Researcher: The target is a DUF4143 domain-containing protein from Sulfolobaceae. Its site comprises a stretch of beta sheet, neighbouring loops and part of a helix.

The target sequence: MENAVFLKLARDNQLKGLYYIKGKDFEVDFYDEVNSRLIQVTRASDKVDEREIRGIVKAESLVQAKELLIVTYDVEGVERREGREIRMIPIYKFLLMG

The starting minibinder, of 81 residues: DVELKGPDFDAYVRKEGDEVLAFVVRKDGRLVAAYRFRLVDGRLEAEQLAASADLSEDEKPRLDRLKPTLENIARVLLRAR

In silico complex, binder last:
């Protein structure tokens, strides 16, 4: 899953402005600085682990991001935490975006 | 401590008391730039402590794109307790 997401992001950005970000209590697979996105990839089915949601919110507190995305196997929806919208999107839909 | 791993550079950012230090390195570990950030009267002040003399024309704009991200991280870290 992560490799497919990486290839799509690398193609979109031409390898510009794409980072892995890690802090004390979190890590996020992709920070897309060009498009102002934080993107975490998980194999979640049914629901996304709260650790994933907390992690992307913490990363957003450190960098500016307009979109917080969690790419999942089959979970779709929106969660709200601390005034932030976290969109969950199945990988097949994510790969078709843009 | 915050770590960014990018295609050209890795960056390491840490708070040291009232200052934030950021170190930008190439993938082979050679230093590209070092910065010190402080809040003075609520405004972020940045000081470049070091810079590589051998930045290529391709690397200069990529470092410039990274600097605002480092500044934002520093601002957040300096305003936190």
């Amino acid at each position: 899953m992560e490799n497919a997401v990486f290839l799509k992001l690398a193609r979109d950005n031409q390898l510009k402005g794409l980072y892995y970000i890690k802090g004390k209590d979190f890590e996020v697979d992709f920070y897309d600085e060009v498009n102002s996105r934080l993107i975490q990839v998980t194999r979640a089915s049914d629901k996304v682990d709260e650790r994933e949601i907390r992690g992307i919110v913490k990363a957003e507190s450190l960098v500016q991001a307009k979109e917080l995305l969690i790419v999942t196997y089959d979970v779709e929806g929106v969660e709200r935490r601390e005034g932030r919208e976290i969109r969950m999107i199945p990988i097949y839909k994510f790969l078709l975006m843009g | 401590d915050v770590e960014l791993k990018g295609p050209d550079f890795d960056a390491y950012v840490r708070k040291e008391g009232d200052e934030v230090l950021a170190f930008v390195v190439r993938k082979d570990g050679r230093l590209v730039a070092a910065y010190r950030f402080r809040l003075v009267d609520g405004r972020l002040e940045a000081e470049q402590l070091a810079a590589s003399a051998d930045l290529s024309e391709d690397e200069k704009p990529r470092l410039d794109r990274l600097k605002p991200t480092l500044e934002n991280i520093a601002r957040v870290l300096l305003r936190a307790r």

How do they meet?

Modeller: All structures and outcomes here are computed predictions, untested by experiment. The binder's first strand pairs with the target's sheet, Glu3 and Lys5 making backbone hydrogen bonds to target Lys22 and Tyr20. Binder Val2 and Leu4 rest against target Ile21, while the binder's helix covers target Tyr19 and Ser61 to Val63.

Researcher: The first round makes A33M and R65M. Binder Ala33, in the fourth strand, has no stable target contact; helical Arg65 grazes target Glu33. Would one anticipate weaker binding?

Modeller: No, comparable binding is anticipated, so the starting design remains the baseline. Met33 finds no partner, and Met65 skims target Lys16, Gly17 and Glu33. Binder Thr69 gains a hydrogen bond to that glutamate, apparently without net benefit.

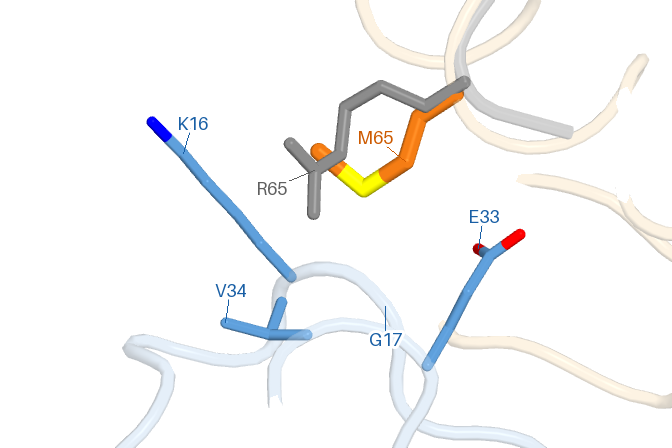
R65M beside target Lys16, Gly17, Glu33 and Val34, with the old side chain gray, the new orange and target residues blue. In every panel, a dashed line is a polar contact in that particular model; the text counts only contacts that most of the models share.

Researcher: Leu66, in the binder's helix, sits against target Tyr19. Should L66F be considered a gain-of-binding change?

Modeller: No, it is predicted to lose binding, so leucine stays. No reliable bound structure emerges. The larger, rigid ring may fit poorly beside the tyrosine.

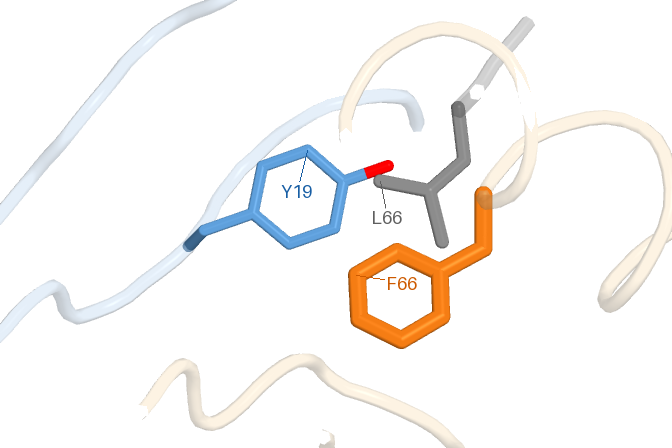
L66F with target Tyr19.

Researcher: Take G6M, P7V and I73M. In the binder's loop, Gly6 brushes target Leu18 and Tyr19, and Pro7 brushes target Leu15 and Leu18. Helical Ile73 lies against target Leu62 and Val63. Does this set strengthen, weaken or preserve binding?

Modeller: Weakens, by this estimate, and it is dropped. The binder cannot be placed confidently. Altered loop geometry or poorer helix packing could be responsible.

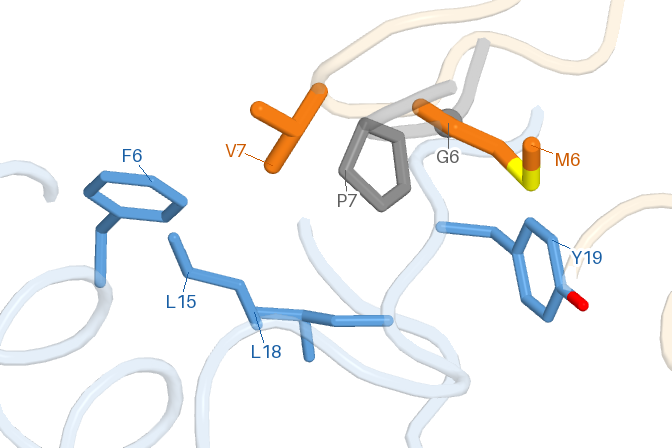
P7V and G6M with target Phe6, Leu15, Leu18 and Tyr19.

Researcher: Binder Glu3 pairs with the backbone of target Lys22, and Leu66 meets target Tyr19. Weaker or stronger with E3D and L66F?

Modeller: Weaker in prediction, with no dependable pose, and neither is kept. L66F is unfavorable alone, so this says little about the shorter aspartate.

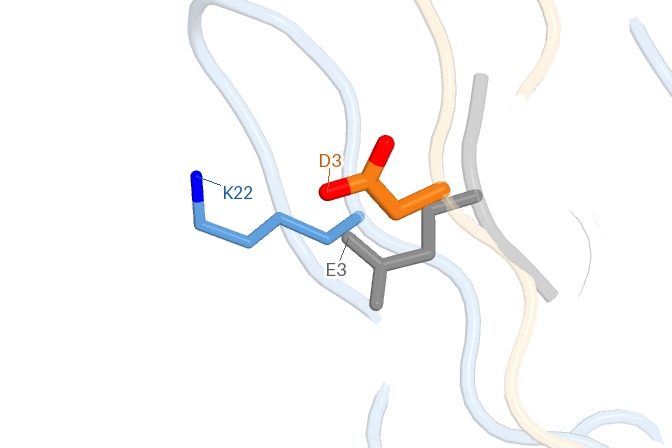
E3D with target Lys22.

Researcher: Binder Lys5 both hydrogen-bonds to and leans on target Tyr20. Would one anticipate K5I to bind less well than the baseline?

Modeller: No, similar binding is anticipated, and lysine stays. Isoleucine keeps both contacts, probably because backbone pairing tolerates different side chains and its hydrocarbon can replace lysine's nonpolar stem.

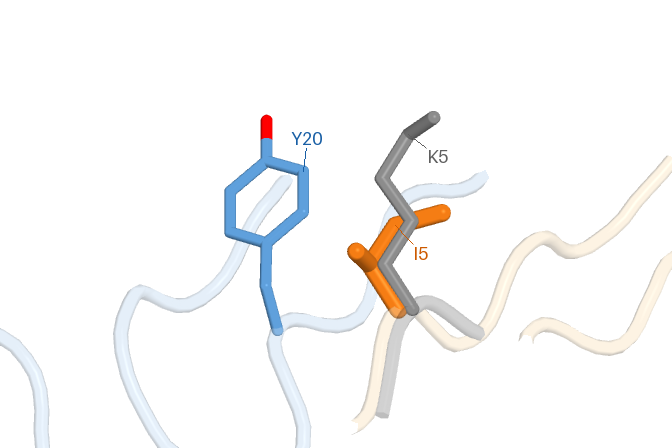
K5I with target Tyr20.

Researcher: K5Y replaces that same lysine on target Tyr20, and R65M the arginine grazing target Glu33. Should the pair count as a gain of binding?

Modeller: Yes, a predicted gain, and both enter the baseline. Tyr5 keeps the backbone bond and packing with target Tyr20. Met65 settles against target Glu33, to which binder Thr69 hydrogen-bonds. Aromatic packing may help, since R65M brought no gain alongside A33M, but neither change is isolated.

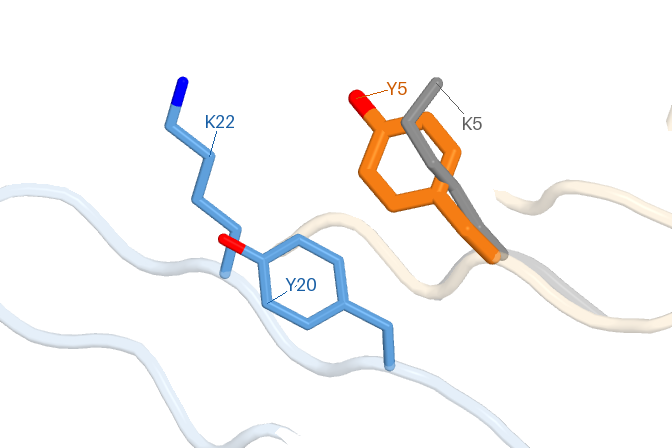
K5Y with target Tyr20 and Lys22.

Researcher: L66V shortens the binder's leucine against target Tyr19. What is your best estimate of its effect on binding?

Modeller: It weakens binding, by this estimate, so Leu66 remains. The bound arrangement is uncertain. Valine has less reach and suits helices less well; given the phenylalanine result, leucine's particular shape seems to matter.

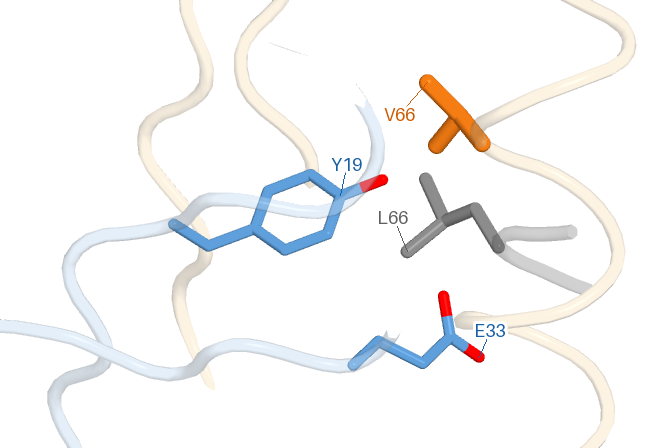
L66V with target Tyr19 and Glu33.

Researcher: Binder Asp1 skims target Lys22 to Lys24, Pro7 now rests on target Leu15, and Gln48, in the binder's fifth strand, has no lasting contact. Weaker or stronger with D1M, P7I and Q48E?

Modeller: Stronger, as modelled, and all three carry forward. Each new residue behaves much like its predecessor. Elsewhere, binder Val2 gains packing on target Ile21 as binder Leu4 loses it, Thr69 meets target Tyr31, and binder Asn72 loses a hydrogen bond to target Leu62's backbone. Replacing proline may let the strand resettle, though no single change can be credited.

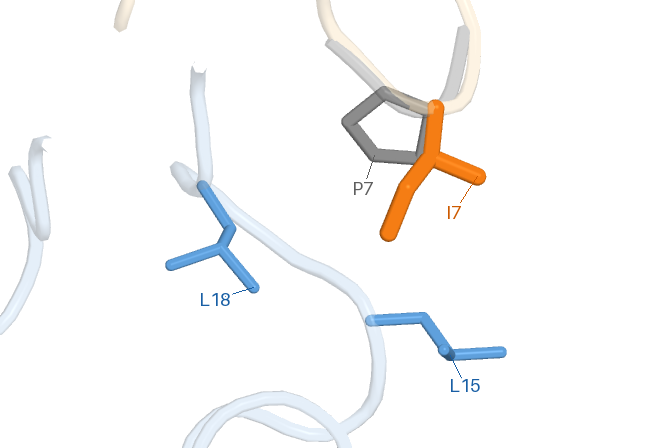
P7I with target Leu15 and Leu18.

Researcher: Phe23, in the binder's third strand, makes no persistent target contact. Would one anticipate poorer binding with F23E?

Modeller: No, one would anticipate better binding, and it joins the baseline. Glu23 also lacks a stable contact, although binder Leu4 regains target Ile21. The contacts don't explain how; the effect may be indirect.

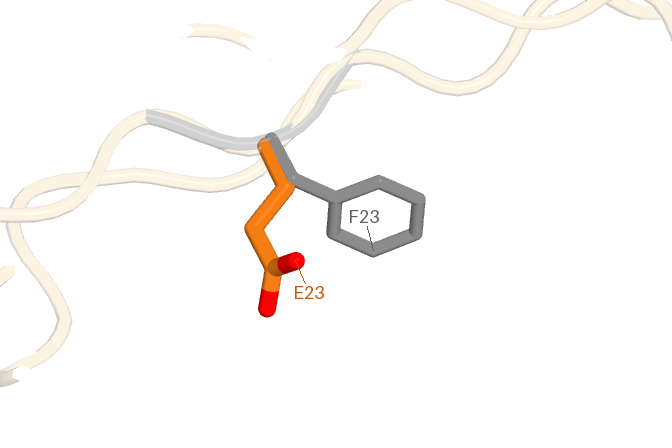
F23E, with no target residue near enough to draw.

Researcher: Asp8, in the binder's loop, has no regular partner on the target either. Should D8N be considered a gain-of-binding change?

Modeller: No, it is predicted to be neutral and is not kept. Asn8 only brushes target Leu15, probably too lightly to matter.

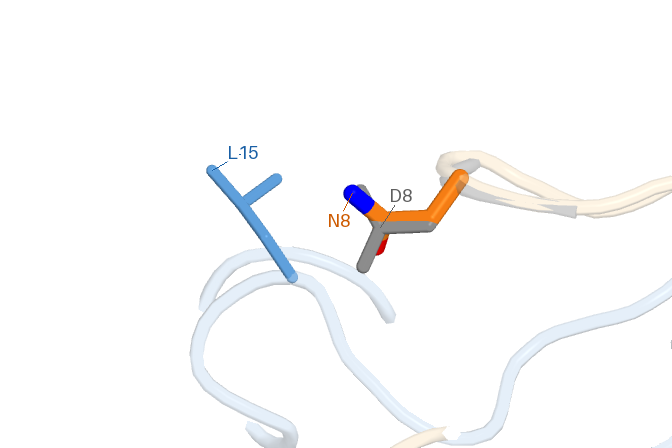
D8N with target Leu15.

Researcher: The binder's helical Arg62 grazes target Gln14, Leu15 and Lys16, while its terminal Arg81 has no stable contact. Do R62Q and R81Q strengthen, weaken or preserve binding?

Modeller: Strengthen, by this estimate, and both are kept. Gln62 lies against target Lys16, and binder Ile73 gains a backbone hydrogen bond with target Leu62. Removing positive charge may ease repulsion from the site's lysines, but the changes are not separated.

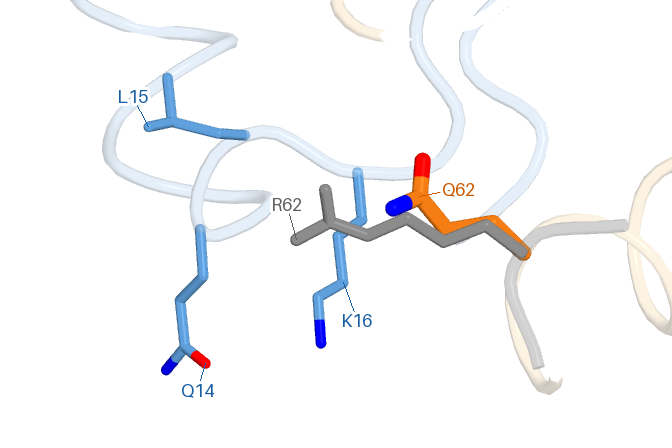
R62Q with target Gln14, Leu15 and Lys16.

Researcher: Binder Glu3 pairs with and rests on target Lys22, Leu66 meets target Tyr19, and Ile73 has that backbone bond plus packing on target Leu62 and Val63. Weaker or stronger with E3R, L66F and I73V?

Modeller: Far weaker in prediction, so the baseline stands. Arg3 keeps only the backbone bond, Phe66 still meets target Tyr19, and Val73 retains only packing on target Leu62. Binder Val2, Leu4 and Ile7 lose target Ile21, Tyr19 and Phe6, respectively. Charge repulsion at position 3 and shorter reach at 73 may compound the unfavorable L66F.

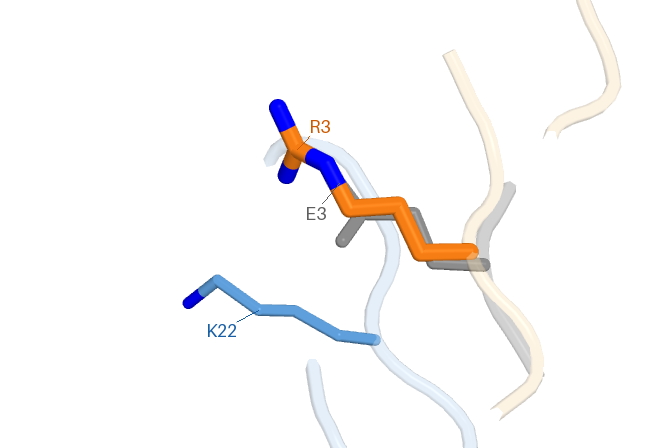
E3R with target Lys22.

Researcher: E3D shortens the glutamate on target Lys22, and M65L replaces the methionine lying across target Glu33 and Val34. Would one anticipate weaker binding?

Modeller: Yes, much weaker binding is anticipated, and both are discarded. There is no trustworthy pose to inspect. Either shorter side chain might sacrifice packing, and aspartate is also a poor strand former.

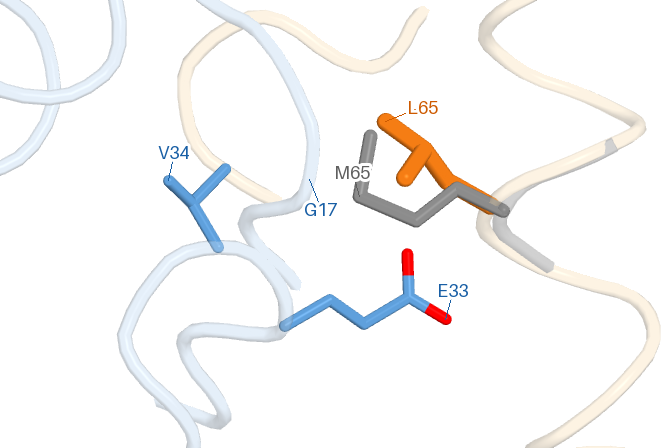
M65L laid onto the earlier design's pose, with target Gly17, Glu33 and Val34.

Researcher: Binder Gly6 lightly touches target Leu18 and Tyr19, and helical Val76 sits against target Leu62. Should G6I with V76W be considered a gain of binding?

Modeller: No, a large loss is predicted, and neither stays. The binder's placement is unresolved. Tryptophan may crowd the target's helix, or the loop may need glycine's backbone freedom.

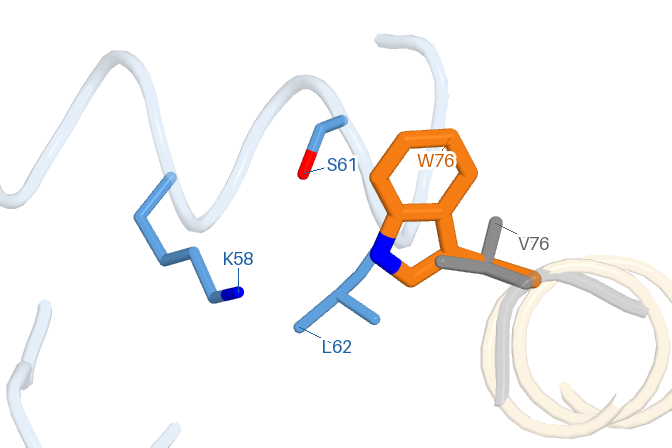
V76W laid onto the earlier design's pose, with target Lys58, Ser61 and Leu62.

Researcher: Binder Tyr5 pairs with and leans on target Tyr20, and Leu66 contacts target Tyr19. What is your best estimate for Y5F with L66P?

Modeller: They weaken binding greatly, by this estimate, and are dropped. Both positions keep those contacts, but binder Ile7, Gln62 and Met65 lose their packing on target Phe6, Lys16 and Glu33, respectively. Proline, lacking the amide hydrogen a helix uses, is the likelier cause, though it is not isolated.

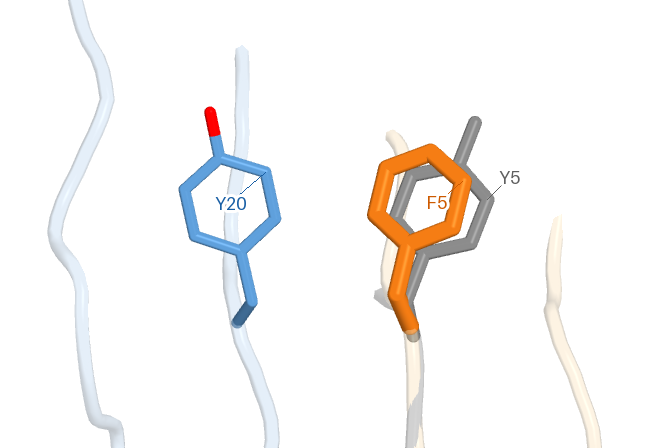
Y5F with target Tyr20.

Researcher: V76A trims the binder's valine against target Leu62. Weaker or stronger?

Modeller: Stronger, as computed, making a new baseline. Ala76 still meets target Leu62. Binder Asn72 now packs against target Val63 and hydrogen-bonds to its backbone, and Tyr5 reaches target Lys22. Small, helix-favoring alanine may let the helices sit closer.

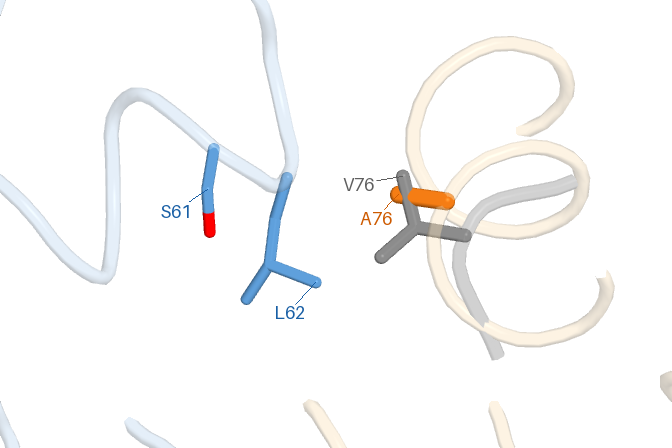
V76A with target Ser61 and Leu62.

Researcher: Binder Met1 skims target Lys22 to Lys24, Tyr5 engages target Tyr20 and Lys22, and Ser52, in a binder loop, has no steady partner. Would one anticipate weaker binding with M1Q, Y5R and S52A?

Modeller: No, comparable binding is anticipated, and the baseline holds. Gln1 and Ala52 behave like their predecessors, and Arg5 keeps both contacts with target Tyr20. Binder positions 3 and 5 lose packing on target Lys22, and Val2 loses target Leu62. Those contacts seem dispensable in this combination, as does a ring at position 5.

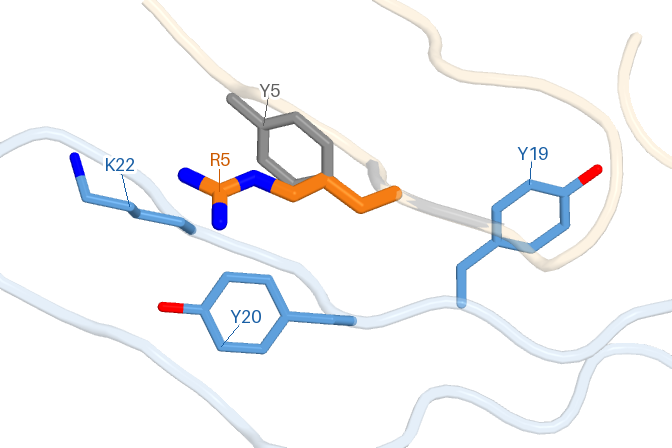
Y5R with target Tyr19, Tyr20 and Lys22.

Researcher: Leu77, in the binder's helix, rests on target Leu62. Should L77Y be considered a gain-of-binding change?

Modeller: No, predicted binding is about the same, so leucine stays. Tyr77 has no stable target contact, while binder Thr69 gains a hydrogen bond to target Tyr31, perhaps offsetting the loss.

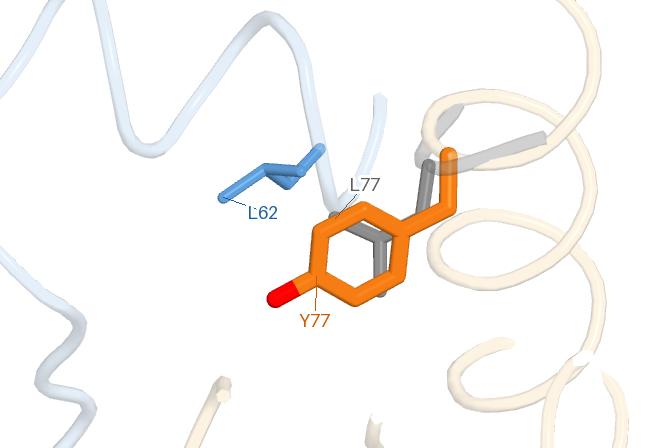
L77Y with target Leu62.

Researcher: Which design is best overall?

Modeller: The one carrying D1M, K5Y, P7I, F23E, Q48E, R62Q, R65M, V76A and R81Q. It is predicted to bind far better than the start, with a confidently modelled interface.

Its sequence: MVELYGIDFDAYVRKEGDEVLAEVVRKDGRLVAAYRFRLVDGRLEAEELAASADLSEDEKPQLDMLKPTLENIARALLRAQ

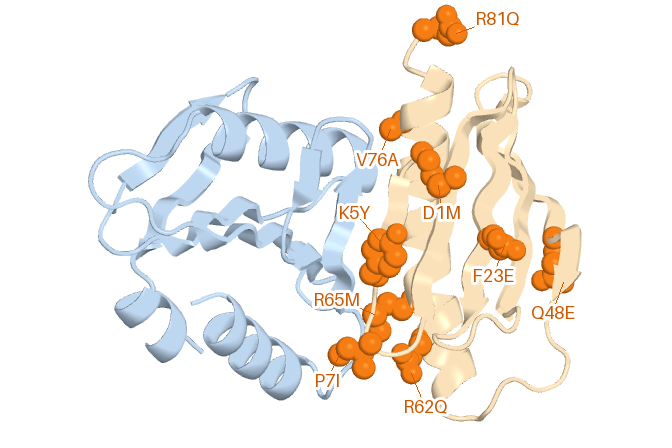
The final complex, with the target pale blue, the binder pale orange and side chains that differ from the start as orange spheres.

Researcher: What does this target want from a binder?

Modeller: The predictions favor a paired strand beside a closely fitting helix. On the strand, binder positions 3 and 5 supply backbone hydrogen bonds to target Lys22 and Tyr20, while nonpolar Val2 and Leu4 together cover target Tyr19 and Ile21. Position 5 accepts several side chains with enough hydrocarbon to lie on target Tyr20, and Ile7 meets target Leu15.

Along the helix, they favor leucine at 66 against target Tyr19 and small alanine at 76 against target Leu62. Binder Met65 and Thr69 together engage target Tyr31, Glu33 and Val34, while polar Asn72 and nonpolar Ile73 hold the end of the target's helix. A less positive binder also tends to fare better, though the reason is uncertain.

They disfavor replacing Leu66 with phenylalanine or valine. Proline there, bulk at 76, leucine at 65, and replacements of Glu3, Gly6 or Ile73 also look best avoided, although that evidence comes only from combined changes.